Biochemist: The target is a YpoC-like domain-containing protein from Bacillus benzoevorans, possibly just one domain of it, and the binder is a nanobody, numbered sequentially along its chain.

Target: MMKEQRITFFLDEWEKVKDELHGRFSKREQNDVPELMKKGIALFYEMIFWCNKGSVEFSREELEQLDLKPINAVERLSFITSRPSNYHSYVQLTELFIELEKIFSKEQIMKKASKP

Starting nanobody: QVQLVESGGGLVQAGGSLRLSCAASGRTYSPYAMGWFRQAQGKEREFVATIRWFRGSTYYTNSVKGRFTISRDDATNTVYLQMNSLKPEDTAIYYCAANDDVLFRGELRESEVDYWGQGTQVTVSS

Predicted structure:
Amino acid sequence: MMKEQRITFFLDEWEKVKDELHGRFSKREQNDVPELMKKGIALFYEMIFWCNKGSVEFSREELEQLDLKPINAVERLSFITSRPSNYHSYVQLTELFIELEKIFSKEQIMKKASKP
Amino acid sequence: QVQLVESGGGLVQAGGSLRLSCAASGRTYSPYAMGWFRQAQGKEREFVATIRWFRGSTYYTNSVKGRFTISRDDATNTVYLQMNSLKPEDTAIYYCAANDDVLFRGELRESEVDYWGQGTQVTVSS
Repeated sequence: MMKEQRITFFLDEWEKVKDELHGRFSKREQNDVPELMKKGIALFYEMIFWCNKGSVEFSREELEQLDLKPINAVERLSFITSRPSNYHSYVQLTELFIELEKIFSKEQIMKKASKP
Repeated sequence: QVQLVESGGGLVQAGGSLRLSCAASGRTYSPYAMGWFRQAQGKEREFVATIRWFRGSTYYTNSVKGRFTISRDDATNTVYLQMNSLKPEDTAIYYCAANDDVLFRGELRESEVDYWGQGTQVTVSS
């Protein structure tokens, strides 16, 4: 029951959402974009909390305290949440996922290097 | 704009069961959270249950834990409240509520509700 999730779980789910969003923006069909963006935002919050705490539960009070987060993540997420249909929001969300994965991967490498 | 329409209320004897439904319409995407409040005559409206759209996490007020179950059907944007082992003190108008805060968790406070339904009466006779 308390099985650990792997970062690839979140990235695989995001890839599906990203592909659908790319298709919508490419065809200028924005009807589903807000729903898809809301799913992508929720996935990102789960991933960032999992990377920091090993848990997908998240709260606003804890967000500022996270060690492993992209630069200006709070401000960027605020922009994205307020403009879910905007193409720039989609680009920013995509960049946040990439940046977080790189930060987490670097952290895992450093942990392995510091083990006795 | 989201419109919330409740159904399934009625009169039932103590120990009985009812299932409430709330359909969300008016746009093509789901709120981040949907739930139920209730208001007994002469009392303030109180939180009953919430279900998050994403992952389906559920939260209940203590007085209904083990007796009420909230669930959802993503295909129809409908949430349900299965009410078992009903007591006279469950008598109230039950309101569907929705919130669009992605960081929402736990009990939904009345001030955090973005959309309300019109309510459906539940009466539990002794």

Where is the site?

Structural biologist: On a largely helical surface with an adjoining loop. The nanobody's CDR1 lies by target Pro34 and Lys38, CDR2 spans Glu35 to Glu46, and CDR3 reaches Tyr45, Phe58 and Arg60. All structures and binding effects here come from computational models, not measurements.

Biochemist: Is F54T predicted to be an improvement or a regression over the starting design, our reference?

Structural biologist: A regression. Phe54 in CDR2 rests against target Ala42, Leu43 and Glu46. Threonine is smaller and more polar, so it probably covers that patch poorly, and the variant has no reliable pose.

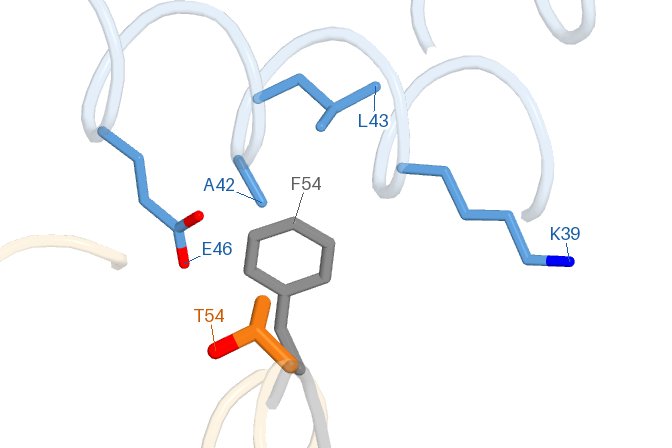
F54T near target Lys39, Ala42, Leu43 and Glu46, with the old side chain gray, the new one orange and target residues blue. Here and below, any dashes link polar atoms that lie close in one sampled model; only those that persist from model to model count as bonds in the text.

Biochemist: Is modelled binding worse or better with W53Y, F54I and L103A?

Structural biologist: Worse. Besides Phe54, this replaces Trp53, which lies on target Glu35 and Lys39, and CDR3's Leu103, which meets Tyr45, Phe58 and Arg60. All three side chains shrink, plausibly costing buried surface, but no dependable pose shows which matters.

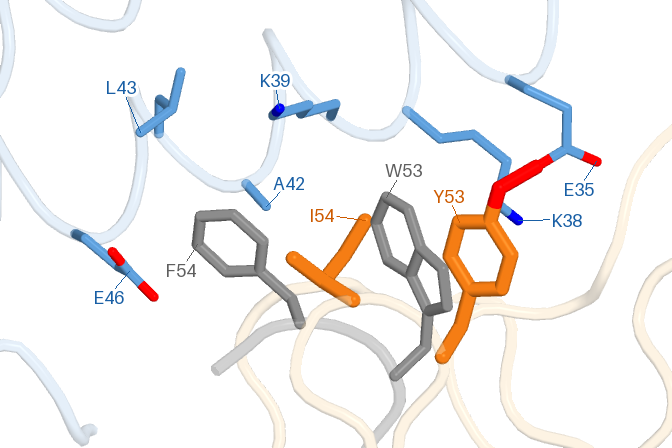
F54I and W53Y beside target Glu35, Lys39, Ala42 and Glu46.

Biochemist: Tell me if D100W with R105G compromises predicted binding.

Structural biologist: It doesn't; it strengthens it, and this becomes the reference. In CDR3, Asp100 only grazed target Lys38, and Trp100 only grazes Thr81. Arg105 leaned on target Phe58, whereas Gly105 hydrogen-bonds with it backbone to backbone, perhaps because glycine lets the loops fit closely. The pose shifts, bringing binder Tyr32 onto target Thr81, though neither mutation can take sole credit.

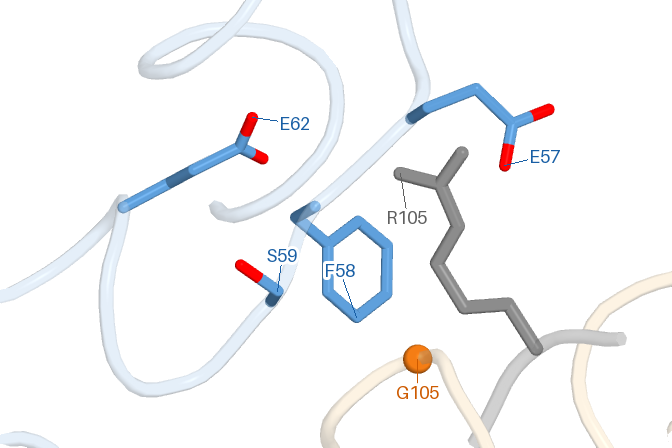
R105G beside target Glu57, Phe58, Ser59 and Glu62.

Biochemist: How does computed binding shift, if at all, with W53L?

Structural biologist: Sharply downward. Trp53 now sits against target Lys38 and Ala42. A broad ring suits the long hydrocarbon stem of a lysine, and leucine probably cannot replace it; the variant finds no convincing placement.

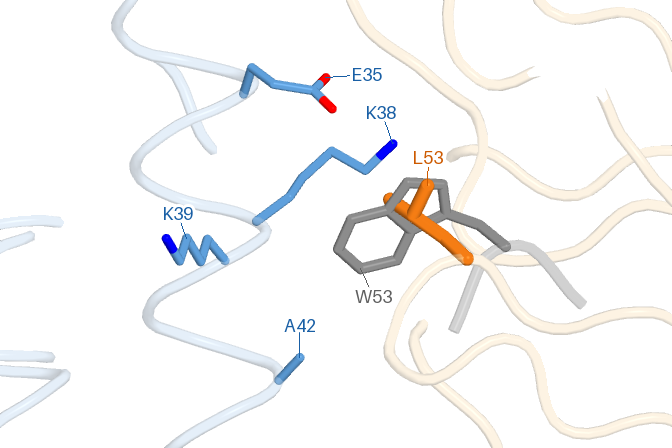
W53L near target Glu35, Lys38, Lys39 and Ala42.

Biochemist: Do the predictions make Y29L with F54Y an improvement or a regression?

Structural biologist: A large regression. Tyr29 in CDR1 covers target Pro34, Glu35, Lys38 and Pro84, while Phe54 touches Ala42, Glu46 and Phe58. Losing one ring or adding a hydroxyl to the other could be responsible, but the pose is too uncertain to say.

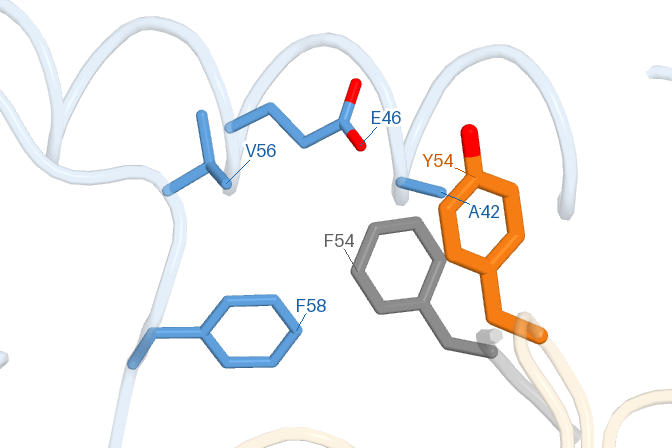
F54Y, laid onto the reference pose, near target Ala42, Glu46, Val56 and Phe58.

Biochemist: Should we expect worse or better binding with F54I and R109D?

Structural biologist: Far worse, with no trustworthy pose. Phe54 loses its ring, and CDR3's Arg109 can no longer form its salt bridge to target Glu61. Aspartate might suit the nearby target Arg60, but could also repel Glu61.

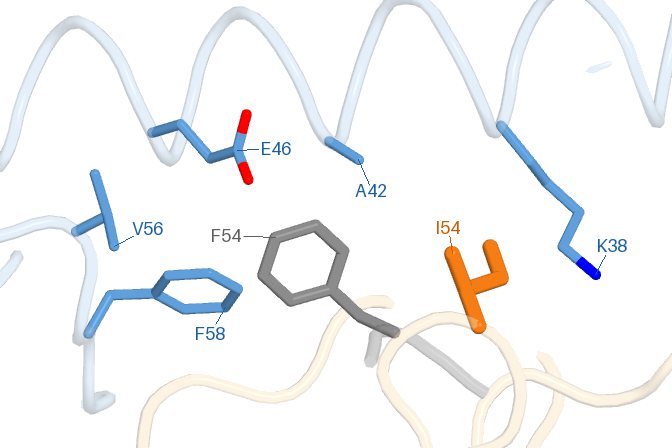
F54I, laid onto the reference pose, near target Ala42, Glu46 and Phe58.

Biochemist: Does L103P compromise binding in the models?

Structural biologist: No, it strengthens it, giving a new reference. Pro103 keeps the leucine's contacts with target Ile41, Ala42 and Tyr45 but leaves Phe58. Proline is compact and restricts the backbone, so it may hold CDR3 in a shape suited to this hydrophobic patch. The nanobody also resettles: its Tyr32 reaches target Ala42, its Phe54 reaches Glu35, and its Arg52 pairs with Glu46.

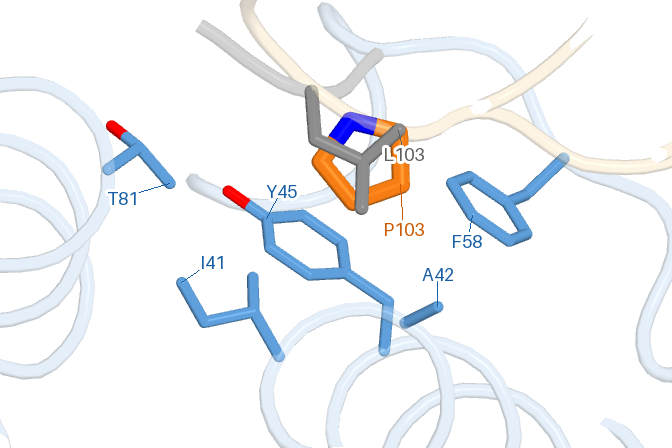
L103P among target Ile41, Ala42, Tyr45, Phe58 and Thr81.

Biochemist: Which way does predicted binding move with S30H, P103R and R109W?

Structural biologist: Steeply downward, and no credible pose emerges. Binder Ser30 hydrogen-bonded to target Glu35 and Lys38, and Arg109 to the backbone of target Phe58. A long, charged arginine seems ill suited to Pro103's hydrophobic patch, though the other mutations may contribute.

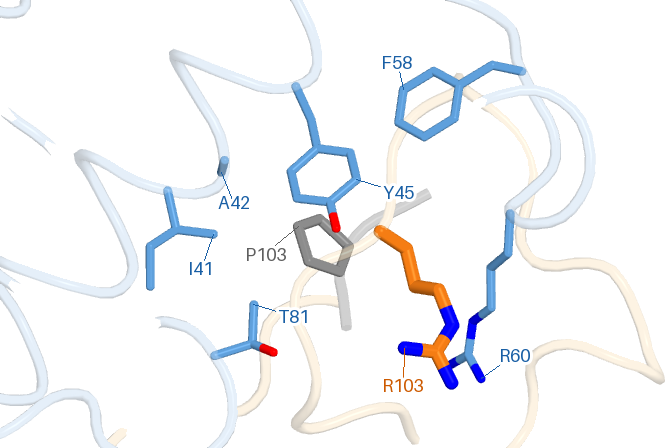
P103R, laid onto the reference pose, near target Ile41, Ala42, Tyr45 and Arg60.

Biochemist: Is F104Y a modelled improvement or a regression?

Structural biologist: A regression. This CDR3 residue only brushes target Phe58, with or without the hydroxyl, so the contacts don't explain the loss.

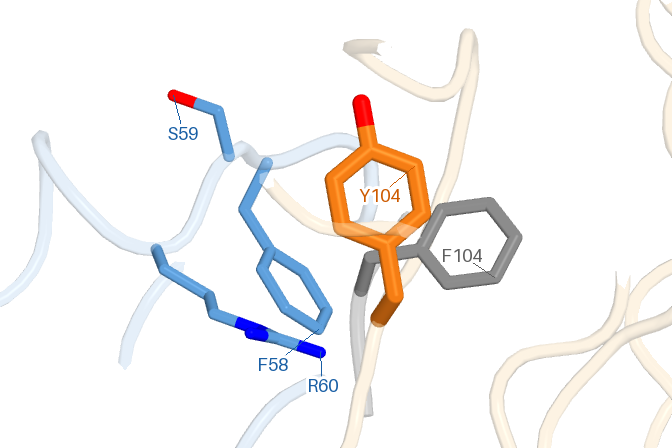
F104Y beside target Phe58, Ser59 and Arg60.

Biochemist: Is computed binding worse or better with R52N, R55I and N99R?

Structural biologist: Better, and all three pass into the reference. Both CDR2 arginines give up salt bridges to target Glu46. Asn52 makes no lasting contact, while Ile55 trades target Phe9 for Ala42, Glu46 and Phe58. In CDR3, Asn99 scarcely met target Arg60, but Arg99 forms a salt bridge with Glu61. The new packing and charge pair together may outweigh the lost bridges.

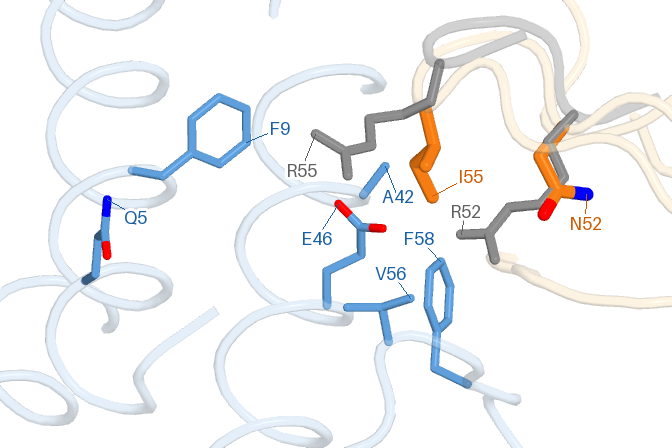
R55I and R52N near target Phe9, Ala42, Glu46 and Phe58.

Biochemist: Tell me if Y29Q, W100Q and G106K are expected to compromise binding.

Structural biologist: No, it stays about level, so the reference stands. Gln29 still lies on target Pro34 and Lys38, and Gln100 keeps Trp100's backbone hydrogen bond to Lys38, which suggests neither ring is essential. In CDR3, Gly106 hardly reached target Glu57; Lys106 rests on it and pairs with Glu62. Binder Ile55 leaves target Ala42, so gains and losses may cancel.

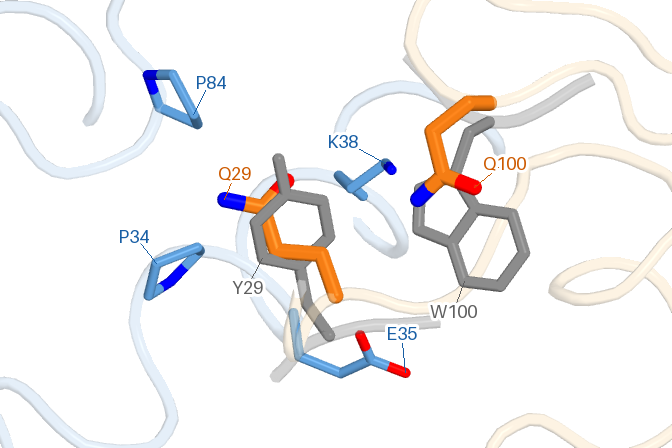
Y29Q and W100Q near target Pro34, Glu35, Lys38 and Pro84.

Biochemist: What shift, if any, is predicted with Y29H, F54L and Y59W?

Structural biologist: A large one downward. His29 keeps target Pro34 but loses Lys38, and Leu54 exchanges target Glu35 for Ala42 while staying on Lys38 and Lys39. In CDR2, Tyr59 hydrogen-bonded to target Glu57, whereas Trp59, lacking the hydroxyl, lies on Val56 instead. Binder Ile55 also leaves target Phe58, so the grip on that loop may suffer.

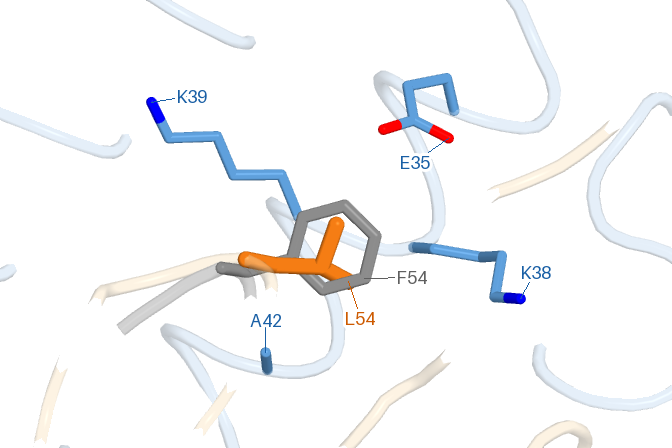
F54L against target Glu35, Lys38, Lys39 and Ala42.

Biochemist: Are S30N, F54Y and G105T together an improvement or a regression in computed binding?

Structural biologist: A regression. Asn30 preserves the serine's hydrogen bonds, and Tyr54 adds one to target Glu35. Thr105 bonds to target Glu46 and touches Phe58, but the glycine's backbone bond to Phe58 is gone. Binder Ile55 and Tyr59 also lose packing on that loop, which the added bonds apparently don't offset.

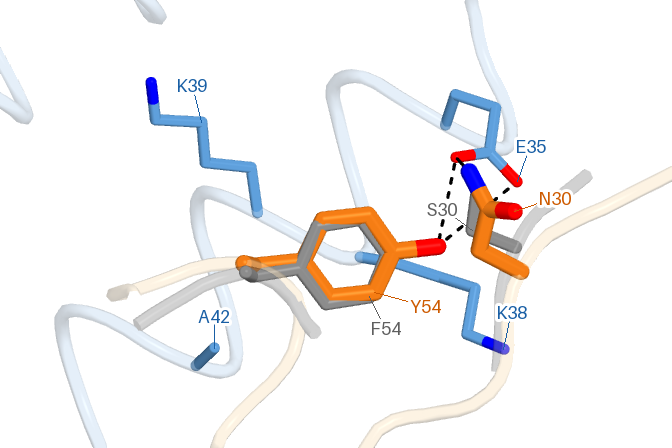
F54Y and S30N near target Glu35, Lys38, Lys39 and Ala42.

Biochemist: Is predicted binding worse or better with R99S and D101N?

Structural biologist: Much worse. Ser99 loses the salt bridge to target Glu61, and CDR3's Asp101, which only skimmed target Lys38 and Thr81, becomes an asparagine with no stable contact. The pose moves, and binder Phe54, Ile55 and Pro103 each lose a contact. The missing bridge is a plausible cause, although Asp101 might help shape CDR3.

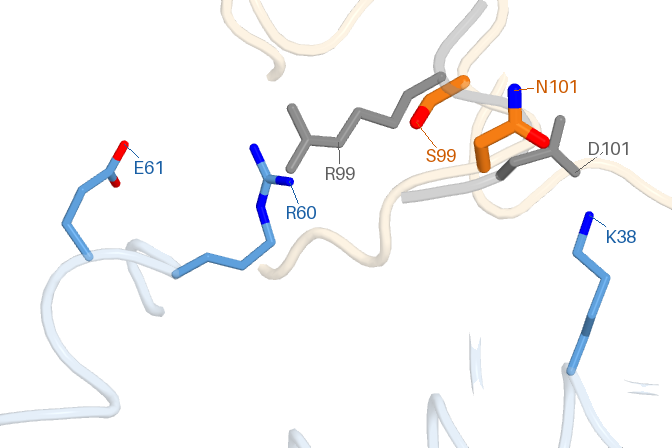
D101N and R99S near target Lys38, Arg60 and Glu61.

Biochemist: Does G105R compromise modelled binding?

Structural biologist: Yes, severely. Arg105 keeps the backbone bond to target Phe58, lies along Val56 to Phe58, and forms a salt bridge with Glu46. Yet binder Ile55 loses target Ala42 and Phe58. I infer that a side chain here competes with Ile55 for space, which also fits Ile55 leaving Phe58 in the threonine variant.

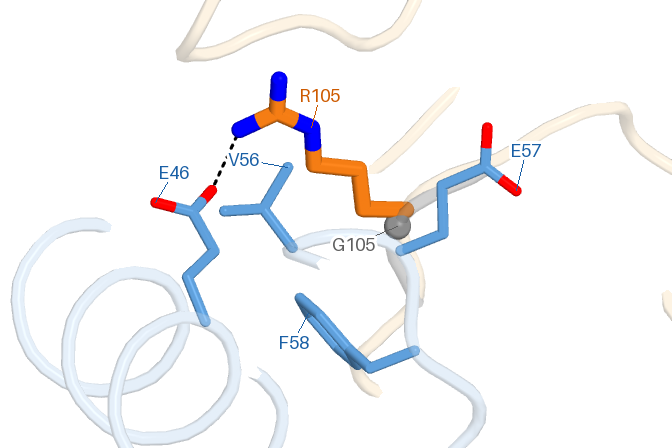
G105R beside target Glu46, Val56, Glu57 and Phe58.

Biochemist: Which design comes out best overall?

Structural biologist: The one carrying R52N, R55I, N99R, D100W, L103P and R105G. It is predicted to bind far better than the start, with a confidently modelled interface.

Its sequence: QVQLVESGGGLVQAGGSLRLSCAASGRTYSPYAMGWFRQAQGKEREFVATINWFIGSTYYTNSVKGRFTISRDDATNTVYLQMNSLKPEDTAIYYCAARWDVPFGGELRESEVDYWGQGTQVTVSS

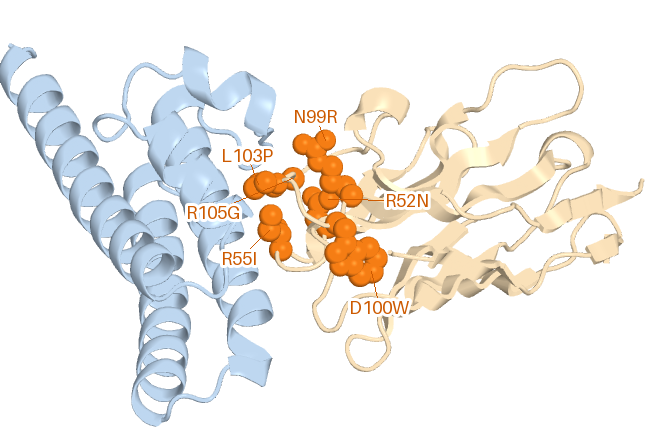
The final complex, with the target pale blue, the nanobody pale orange and side chains that differ from the start as orange spheres.

Biochemist: What does this target want from a binder?

Structural biologist: The predictions favor nonpolar cover on its helical face: binder Phe54 over target Glu35, Lys38 and Lys39, Ile55 over Ala42, Glu46 and Phe58, and a compact Pro103 on Ile41, Tyr45 and Thr81. Binder Tyr32 and Val102 add packing on target Lys38 and Arg60, respectively.

For polar contacts, they favor binder Ser30 bonding to target Glu35 and Lys38, Tyr59 to Glu57, a positive Arg99 opposite Glu61, and Gly105 meeting the backbone of Phe58. Binder positions 29 and 100 appear more tolerant, though several of these preferences rest on combined mutations.

They argue against shrinking binder Trp53, adding a hydroxyl to Phe104, putting a side chain at 105, or replacing Phe54, since every variant that replaced it fared worse. An extra salt bridge or hydrogen bond seems a poor bargain when it displaces packing on target Phe58.